The target was the Holliday junction resolvase from Rudiviridae.

Target sequence: MKNFRASGKYYEYKALDFLKQNGFFALRIPVSGTGKQPLPDIIAVRENTIYPIEVKSTSKNRIVIDDFQINKLFEFCKILSFCNCKPAILVFFKKYKNVILQEVYRNERTEIYFKK

Starting minibinder sequence: DRRDRRLARKIFTSVLDEYDRLAREVGDRASVRRLRRLRRALDNPMTIEKLREIVRALEEIDRAIARARRR

This is the structural model for those sequences.
Amino acid sequence: MKNFRASGKYYEYKALDFLKQNGFFALRIPVSGTGKQPLPDIIAVRENTIYPIEVKSTSKNRIVIDDFQINKLFEFCKILSFCNCKPAILVFFKKYKNVILQEVYRNERTEIYFKK
Amino acid sequence: DRRDRRLARKIFTSVLDEYDRLAREVGDRASVRRLRRLRRALDNPMTIEKLREIVRALEEIDRAIARARRR
């Protein structure tokens, strides 16, 4: 069924809407075949800070983001060392109709909870 | 520093190339013209102000491509 493939792109567009409502200018990065540089799902800017953002969704009340995905965001910020850059994860908790944008301060495996 | 700025330009050039392919795929000639102008802006030193401008413009282009695809 084609519905499973549409859901990933759907949450990326929902993420753009959420970010715009919260004062960001945000750009979705289409899947790239370059292979040379890690690219986040979204690049967002608010004030004088750039945020590389990975978008996740889950039907559970928690999600784990592995260290390789977190490292991708930190490597992106190293390249943009001439500006303030903050890695972040945007999680849609589907069953709870809730979304959390969480900055990541350490380059390691990260767990994000929705607390009801 | 020079290495980081060169890599940053390379990243944004790659992003512009992806949007160029998408805009051409859906026949959005206005977005193709706008992307050409944005690519020229990358010839100048990258600043946070330039990045904000580029991100804003690409957000508008992404929405324009999405509208064109639905037609």
């Amino acid at each position: 069924m084609k519905n499973f493939r549409a859901s990933g792109k759907y949450y990326e567009y929902k993420a753009l809407d959420f970010l715009k409502q919260n004062g960001f200018f945000a750009l979705r990065i289409p899947v790239s075949g370059t292979g040379k540089q890690p690219l986040p799902d979204i690049i967002a800017v608010r004030e004088n800070t750039i945020y590389p953002i990975e978008v996740k969704s889950t039907s559970k009340n928690r999600i784990v983001i592995d260290d390789f995905q977190i490292n991708k965001l930190f490597e992106f910020c190293k390249i943009l060392s001439f500006c303030n850059c903050k890695p972040a994860i945007l999680v849609f908790f589907k069953k709870y109709k809730n979304v959390i944008l969480q900055e990541v301060y350490r380059n390691e495996r990260t767990e994000i909870y929705f607390k009801k | 520093d020079r290495r980081d700025r060169r890599l940053a330009r390379k990243i944004f050039t790659s992003v512009l190339d992806e949007y160029d392919r998408l805009a051409r795929e859906v026949g959005d000639r206005a977005s193709v013209r706008r992307l050409r102008r944005l690519r020229r802006a990358l010839d100048n030193p990258m600043t946070i102000e330039k990045l904000r401008e580029i991100v804003r413009a690409l957000e508008e282009i992404d929405r324009a491509i999405a509208r064109a695809r639905r037609r």

All the structures here were computed, and each mutation's effect was inferred from how a modelled interface was rated, with nothing measured.

We begin with I48F, and given this mutation, binding was expected to improve. On the binder's third helix, Ile48 had rested against the target's Asn48, Ile50 and Cys83. The phenylalanine kept Asn48 and Cys83, gave up Ile50 and reached Val45 and Thr49. The broader ring probably covered this partly hydrophobic patch better, although contacts also shifted elsewhere. I48F became the baseline.

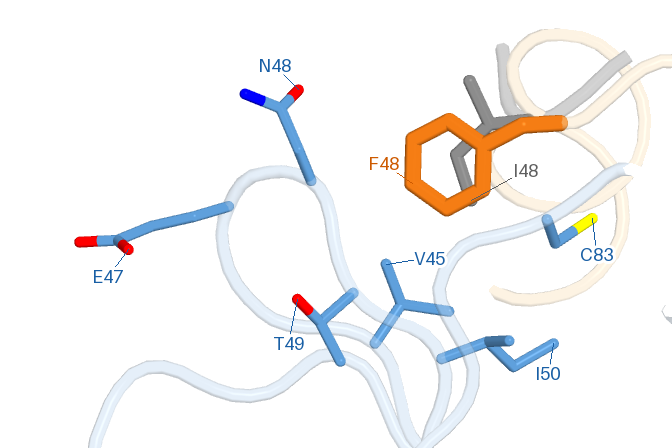
I48F near the target's Val45, Asn48, Thr49, Ile50 and Cys83, with the old side chain gray, the new one orange and target residues blue. Here and below, any dashes link polar atoms that lie close in one sampled model; the discussion ignores those that don't recur across predictions.

Next came R5A+F48L, which you can think of as a large downgrade to predicted binding. On the binder's first helix, Arg5 had lain against the target's Phe82, and alanine made no lasting contact. Leu48 fell back to the original isoleucine's partners, losing the target's Val45 and Thr49. Both mutations removed packing surface, so either could have contributed. The baseline stayed.

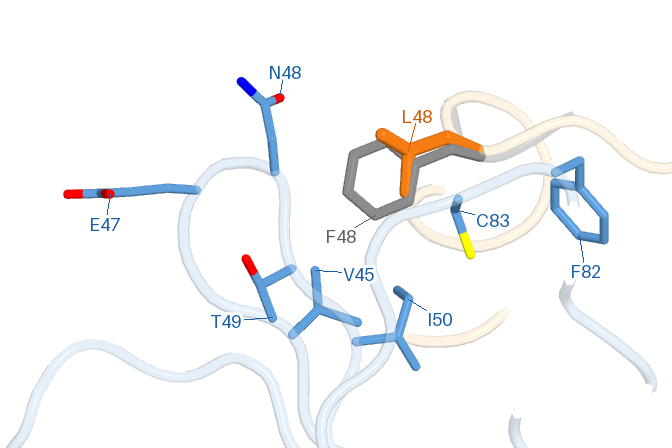
F48L beside the target's Val45, Asn48, Thr49, Ile50 and Cys83.

In round three, the R63S variant's predicted affinity was about the same as the baseline's. Arg63, on the binder's third helix, had touched the target's Lys20, putting positive charges close together. Serine left the interface altogether. Perhaps the relief from repulsion offset the lost packing, or perhaps neither mattered much. It was not kept.

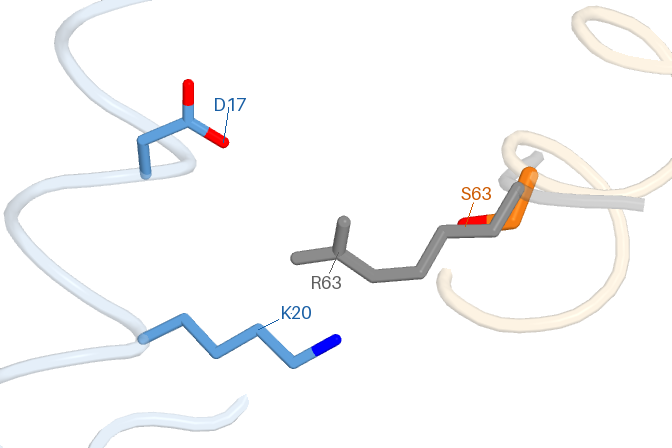
R63S near the target's Asp17 and Lys20.

Given D1L+R56M, expected binding was essentially unaltered. Asp1, at the binder's tip, had only grazed the target's Ser81 and Phe82, and leucine found no stable partner. On the third helix, Met56 leaned on the target's Phe25 just as Arg56 had. That suggested the contact needed only a stretch of nonpolar side chain, which both residues supply. Neither mutation went forward.

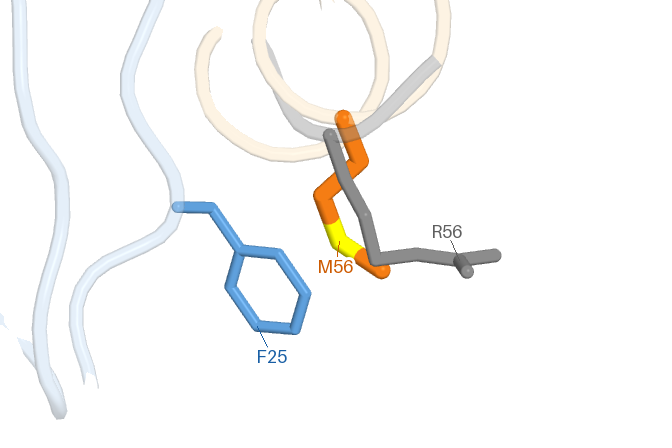
R56M beside the target's Phe25.

F12I+F48Q amounted to a downgrade in modelled binding. Phe12, on the binder's first helix, had reached the target's Ile43, and the shorter isoleucine did not. Gln48 still touched the target's Cys83 and formed hydrogen bonds to the backbone of its Asn48 and Asn84, but lost Val45 and Thr49. The new polar contacts apparently did not make up for the lost packing, though this round alone could not say which loss mattered. The pair was dropped.

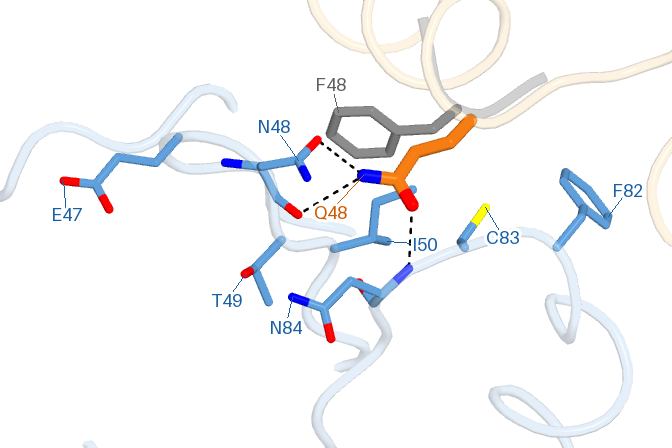
F48Q among the target's Asn48, Ile50, Cys83 and Asn84.

With F48T+E59L, predicted affinity was far lower than the baseline's. Before, the binder's Phe48 had covered the patch around the target's Val45 and Cys83, while Glu59, further along the third helix, touched the target's Phe25 and hydrogen-bonded to the backbone of Ala26. Afterwards, the binder could not be placed reliably, so there were no new contacts to interpret. Threonine is much smaller than the ring, and leucine's side chain cannot hydrogen-bond, but their effects could not be separated. The baseline held.

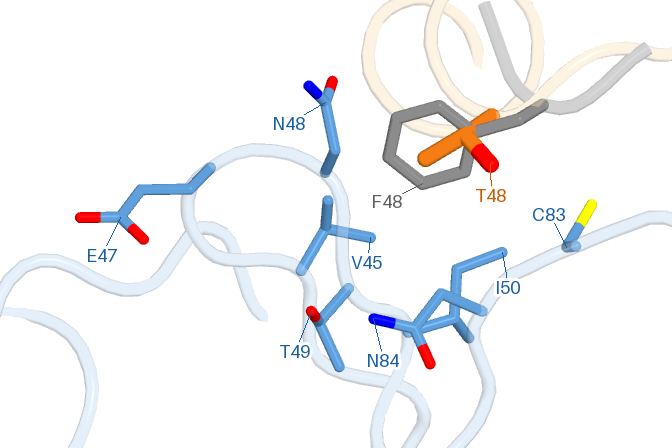
F48T with the target's Val45, Asn48, Ile50 and Cys83.

Given L51A in round seven, the model expected much the same binding. Leu51, on the binder's third helix, had nestled against the target's Leu80 and Phe82, whereas alanine only brushed Ile50. Meanwhile, the binder's Phe48 picked up Ile50, and its Ile11 and Val15 reached the target's Phe76 and Ile29, though Phe12 lost Ile43. Neighbouring residues may have compensated for the smaller side chain. Leucine stayed in the baseline.

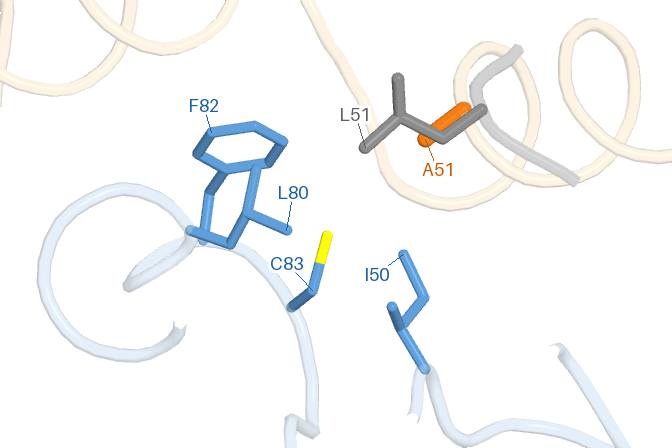
L51A near the target's Ile50, Leu80 and Phe82.

Think of A8K+E59W as a steep downgrade to predicted binding. On the binder's first helix, Ala8 had sat against the target's Phe82, and lysine touched Ile79 as well. Trp59 gave up glutamate's hydrogen bond and only skimmed the target's Lys20, Ala26 and Leu27. The binder's Arg5, Phe12 and Val55 also lost contacts, while others appeared around the target's Ile29, Val31 and Gln37. The added bulk at either site may have shifted the helices. Both mutations were discarded.

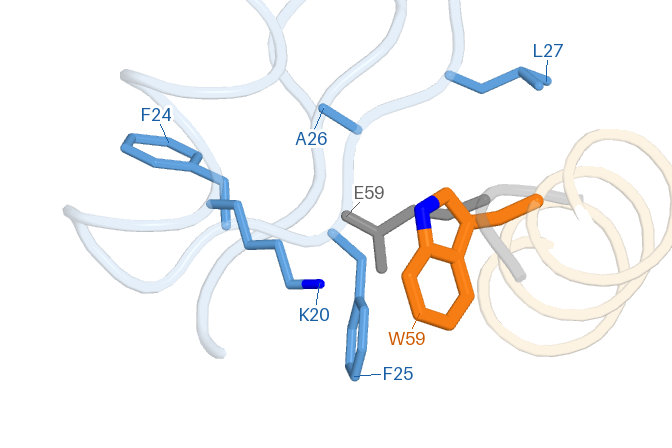
E59W near the target's Lys20, Phe25, Ala26 and Leu27.

F12I then came by itself, and its computed affinity roughly matched the baseline's. Again the binder lost its contact with the target's Ile43, while its Glu18 gained the target's Val31 and its Phe48 gained Ile50. So the ring at position 12 seemed dispensable, which pointed to F48Q as the likelier cause of the decline in round five. F12I was not adopted.

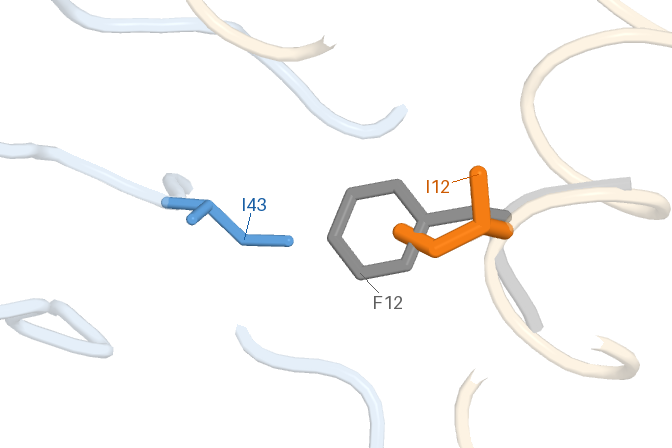
F12I beside the target's Ile43.

Given K10E+A66Q in round ten, binding was expected to improve. Neither of the old binder residues had held a contact with the target. Glu10, on the first helix, just grazed the target's Gln37. Gln66, late in the third helix, lay against the target's Tyr13 and hydrogen-bonded to it. Glutamine has the reach and the amide that alanine lacks, which offered a plausible explanation, but K10E might also have helped by reducing positive charge opposite a lysine-rich target. Both joined I48F in the baseline.

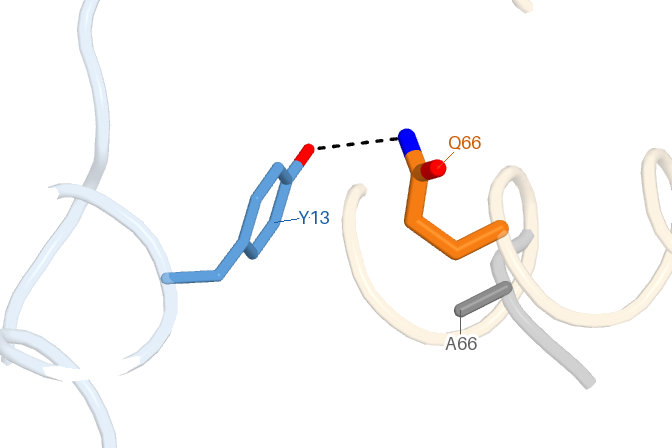
A66Q beside the target's Tyr13.

D4E+E10D was a neutral change for predicted binding. Near the start of the binder's first helix, Asp4 had touched the target's Ile79 and Ser81 and hydrogen-bonded to the serine. The longer glutamate preserved that bond and the Ile79 contact. Asp10 lost the faint touch on the target's Gln37, suggesting that it had counted for little. Both swaps conserved charge, and neither was kept.

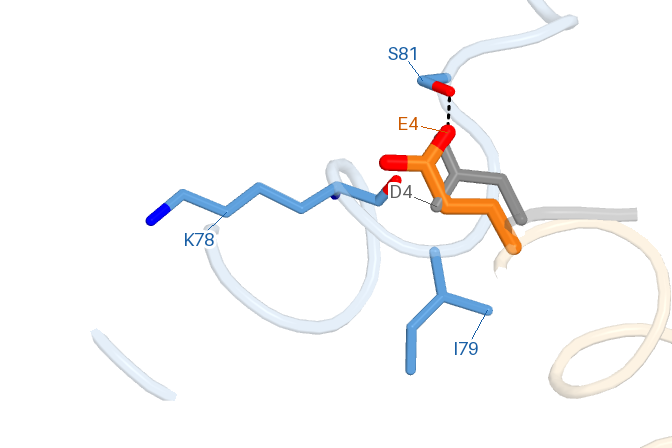
D4E near the target's Lys78, Ile79 and Ser81.

The E59A variant seemed, in the model, to have about the baseline's affinity. The binder's Glu59 had rested on the target's Ala26 and hydrogen-bonded to its backbone, while alanine made only glancing contact with Ala26 and Leu27. The bond was apparently expendable, so its loss alone was unlikely to explain rounds six and eight. Larger hydrophobic residues may have fitted poorly here, or the accompanying mutations may have been responsible. Glu59 remained.

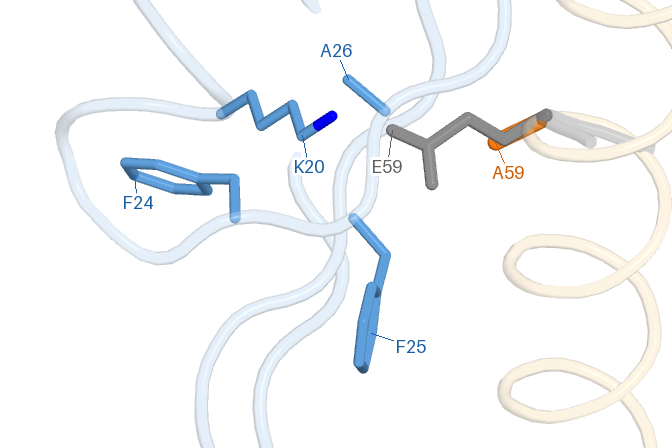
E59A near the target's Lys20, Phe25 and Ala26.

Given R5F, expected binding hardly moved. The binder's new phenylalanine lay against the target's Phe82, as the arginine had. You might expect two aromatic rings to make a better pair, but arginine's long chain and flat guanidinium group also sit well on a ring. The baseline kept Arg5.

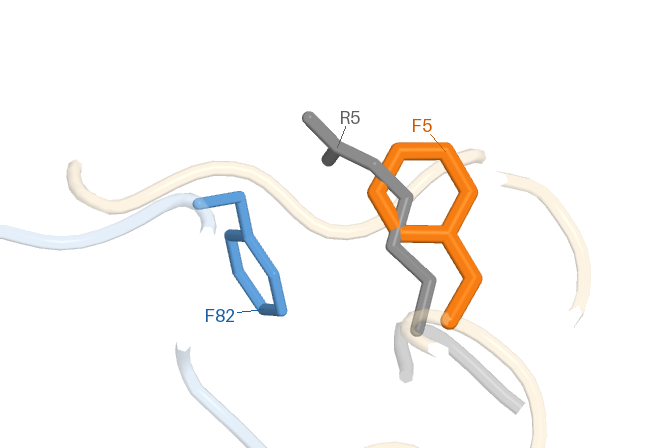
R5F beside the target's Phe82.

Think of L22D+F48L as a downgrade to modelled binding. Leu22, on the binder's first helix, had covered the target's Pro30, and the short, charged aspartate let it go. Leu48 again touched the target's Asn48, Ile50 and Cys83 but missed Val45. The Pro30 contact had also lapsed in rounds eleven and twelve without evident cost, so suspicion fell more on position 48, although this pair could not settle it. Neither mutation was retained.

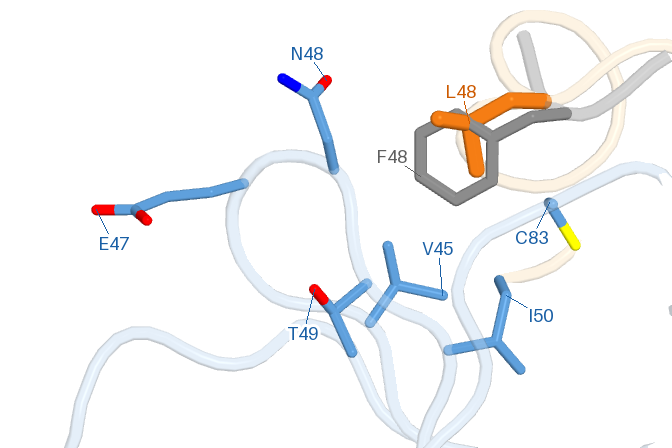
F48L with the target's Val45, Asn48, Ile50 and Cys83.

In round fifteen, the D4N+L51V variant's predicted affinity was higher than the baseline's. The binder's Asn4 kept aspartate's contact with the target's Ile79 and its hydrogen bond to Ser81, and added a bond to the backbone of Lys78. An amide can donate a hydrogen bond to a backbone carbonyl, which the carboxylates of aspartate and glutamate cannot. Val51 kept leucine's contact with the target's Ile50 and traded Leu80 for Phe82. Either change could have supplied the gain, and both entered the baseline.

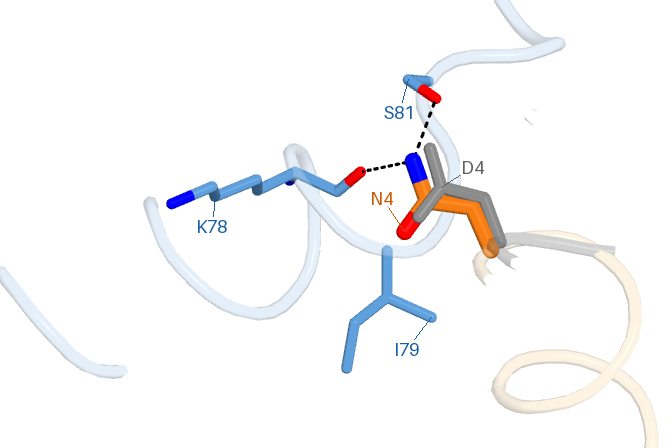
D4N near the target's Lys78, Ile79 and Ser81.

Given V15I+E59A, the model expected essentially unchanged binding. In the middle of the binder's first helix, Ile15 met the target's Ile29 just as Val15 had. Ala59 once more loosened the contact with the target's Ala26, consistent with its neutral showing in round twelve. The pair was set aside.

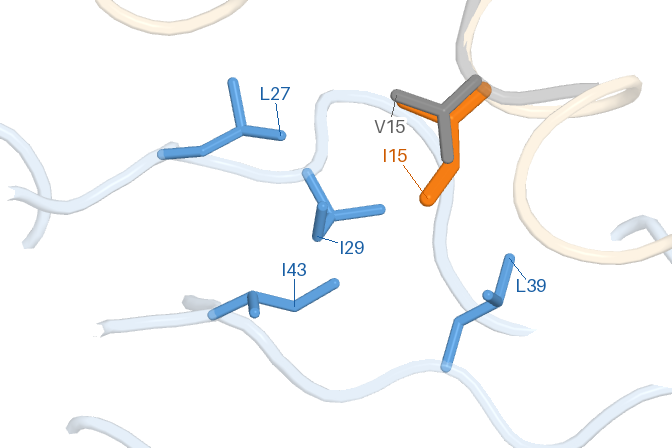
V15I among the target's Leu27, Ile29, Leu39 and Ile43.

V15I alone was likewise neutral for predicted binding. The binder's isoleucine again sat on the target's Ile29, and its Glu18 picked up the target's Val31 to no apparent benefit. Either branched hydrophobic residue seemed to serve, so Val15 stayed.

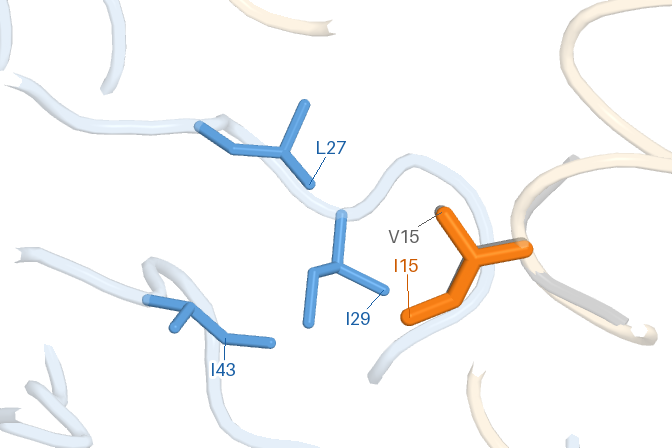
V15I beside the target's Leu27, Ile29 and Ile43.

The best design overall was therefore the baseline from round fifteen, carrying D4N+K10E+I48F+L51V+A66Q. Its interface was modelled with confidence, and its predicted binding was far better than the starting design's.

Final sequence: DRRNRRLAREIFTSVLDEYDRLAREVGDRASVRRLRRLRRALDNPMTFEKVREIVRALEEIDRAIQRARRR

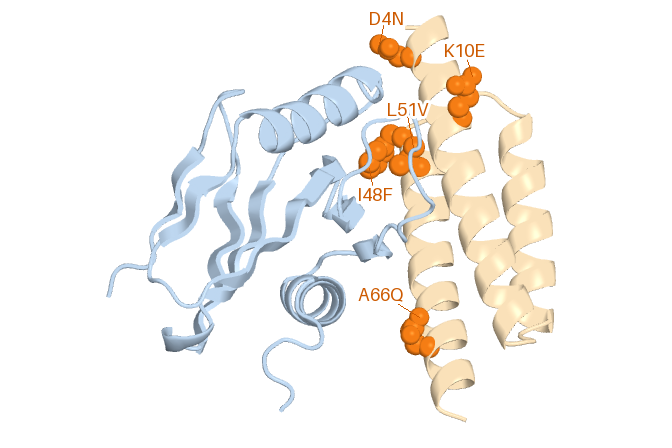
The whole final complex, with the target pale blue, the binder pale orange and side chains that differ from the start as orange spheres.

So what did this target want? The predictions favored a hydrophobic core supplied by the binder's first and third helices. The clearest preference was for phenylalanine at binder position 48, over the target's Val45, Asn48, Ile50 and Cys83. Around the target's Phe82 sat the binder's Arg5, Ala8, Met46 and Val51. The binder's Ile11 covered the target's Leu39, Phe76 and Ile79, its Tyr19 met Leu27 and Pro30 and bonded to the Arg28 backbone, and its Val55 met Phe25 and Val45, though those three binder residues were never varied.

At the edges, the predictions favored designs with neutral amides: Asn4 facing the target's Lys78 backbone and Ser81, and Gln66 facing its Tyr13. Each arrived with a second mutation, so the credit remained shared. Binder positions 5, 12, 15, 51, 56, 59 and 63 each tolerated a substitution without predicted gain.

The predictions argued most against replacing the ring at binder position 48, since every variant with a smaller or polar residue there fared worse. More tentatively, because these were seen only in pairs, they disfavored alanine at position 5, lysine at 8, aspartate at 22, and leucine or tryptophan at 59.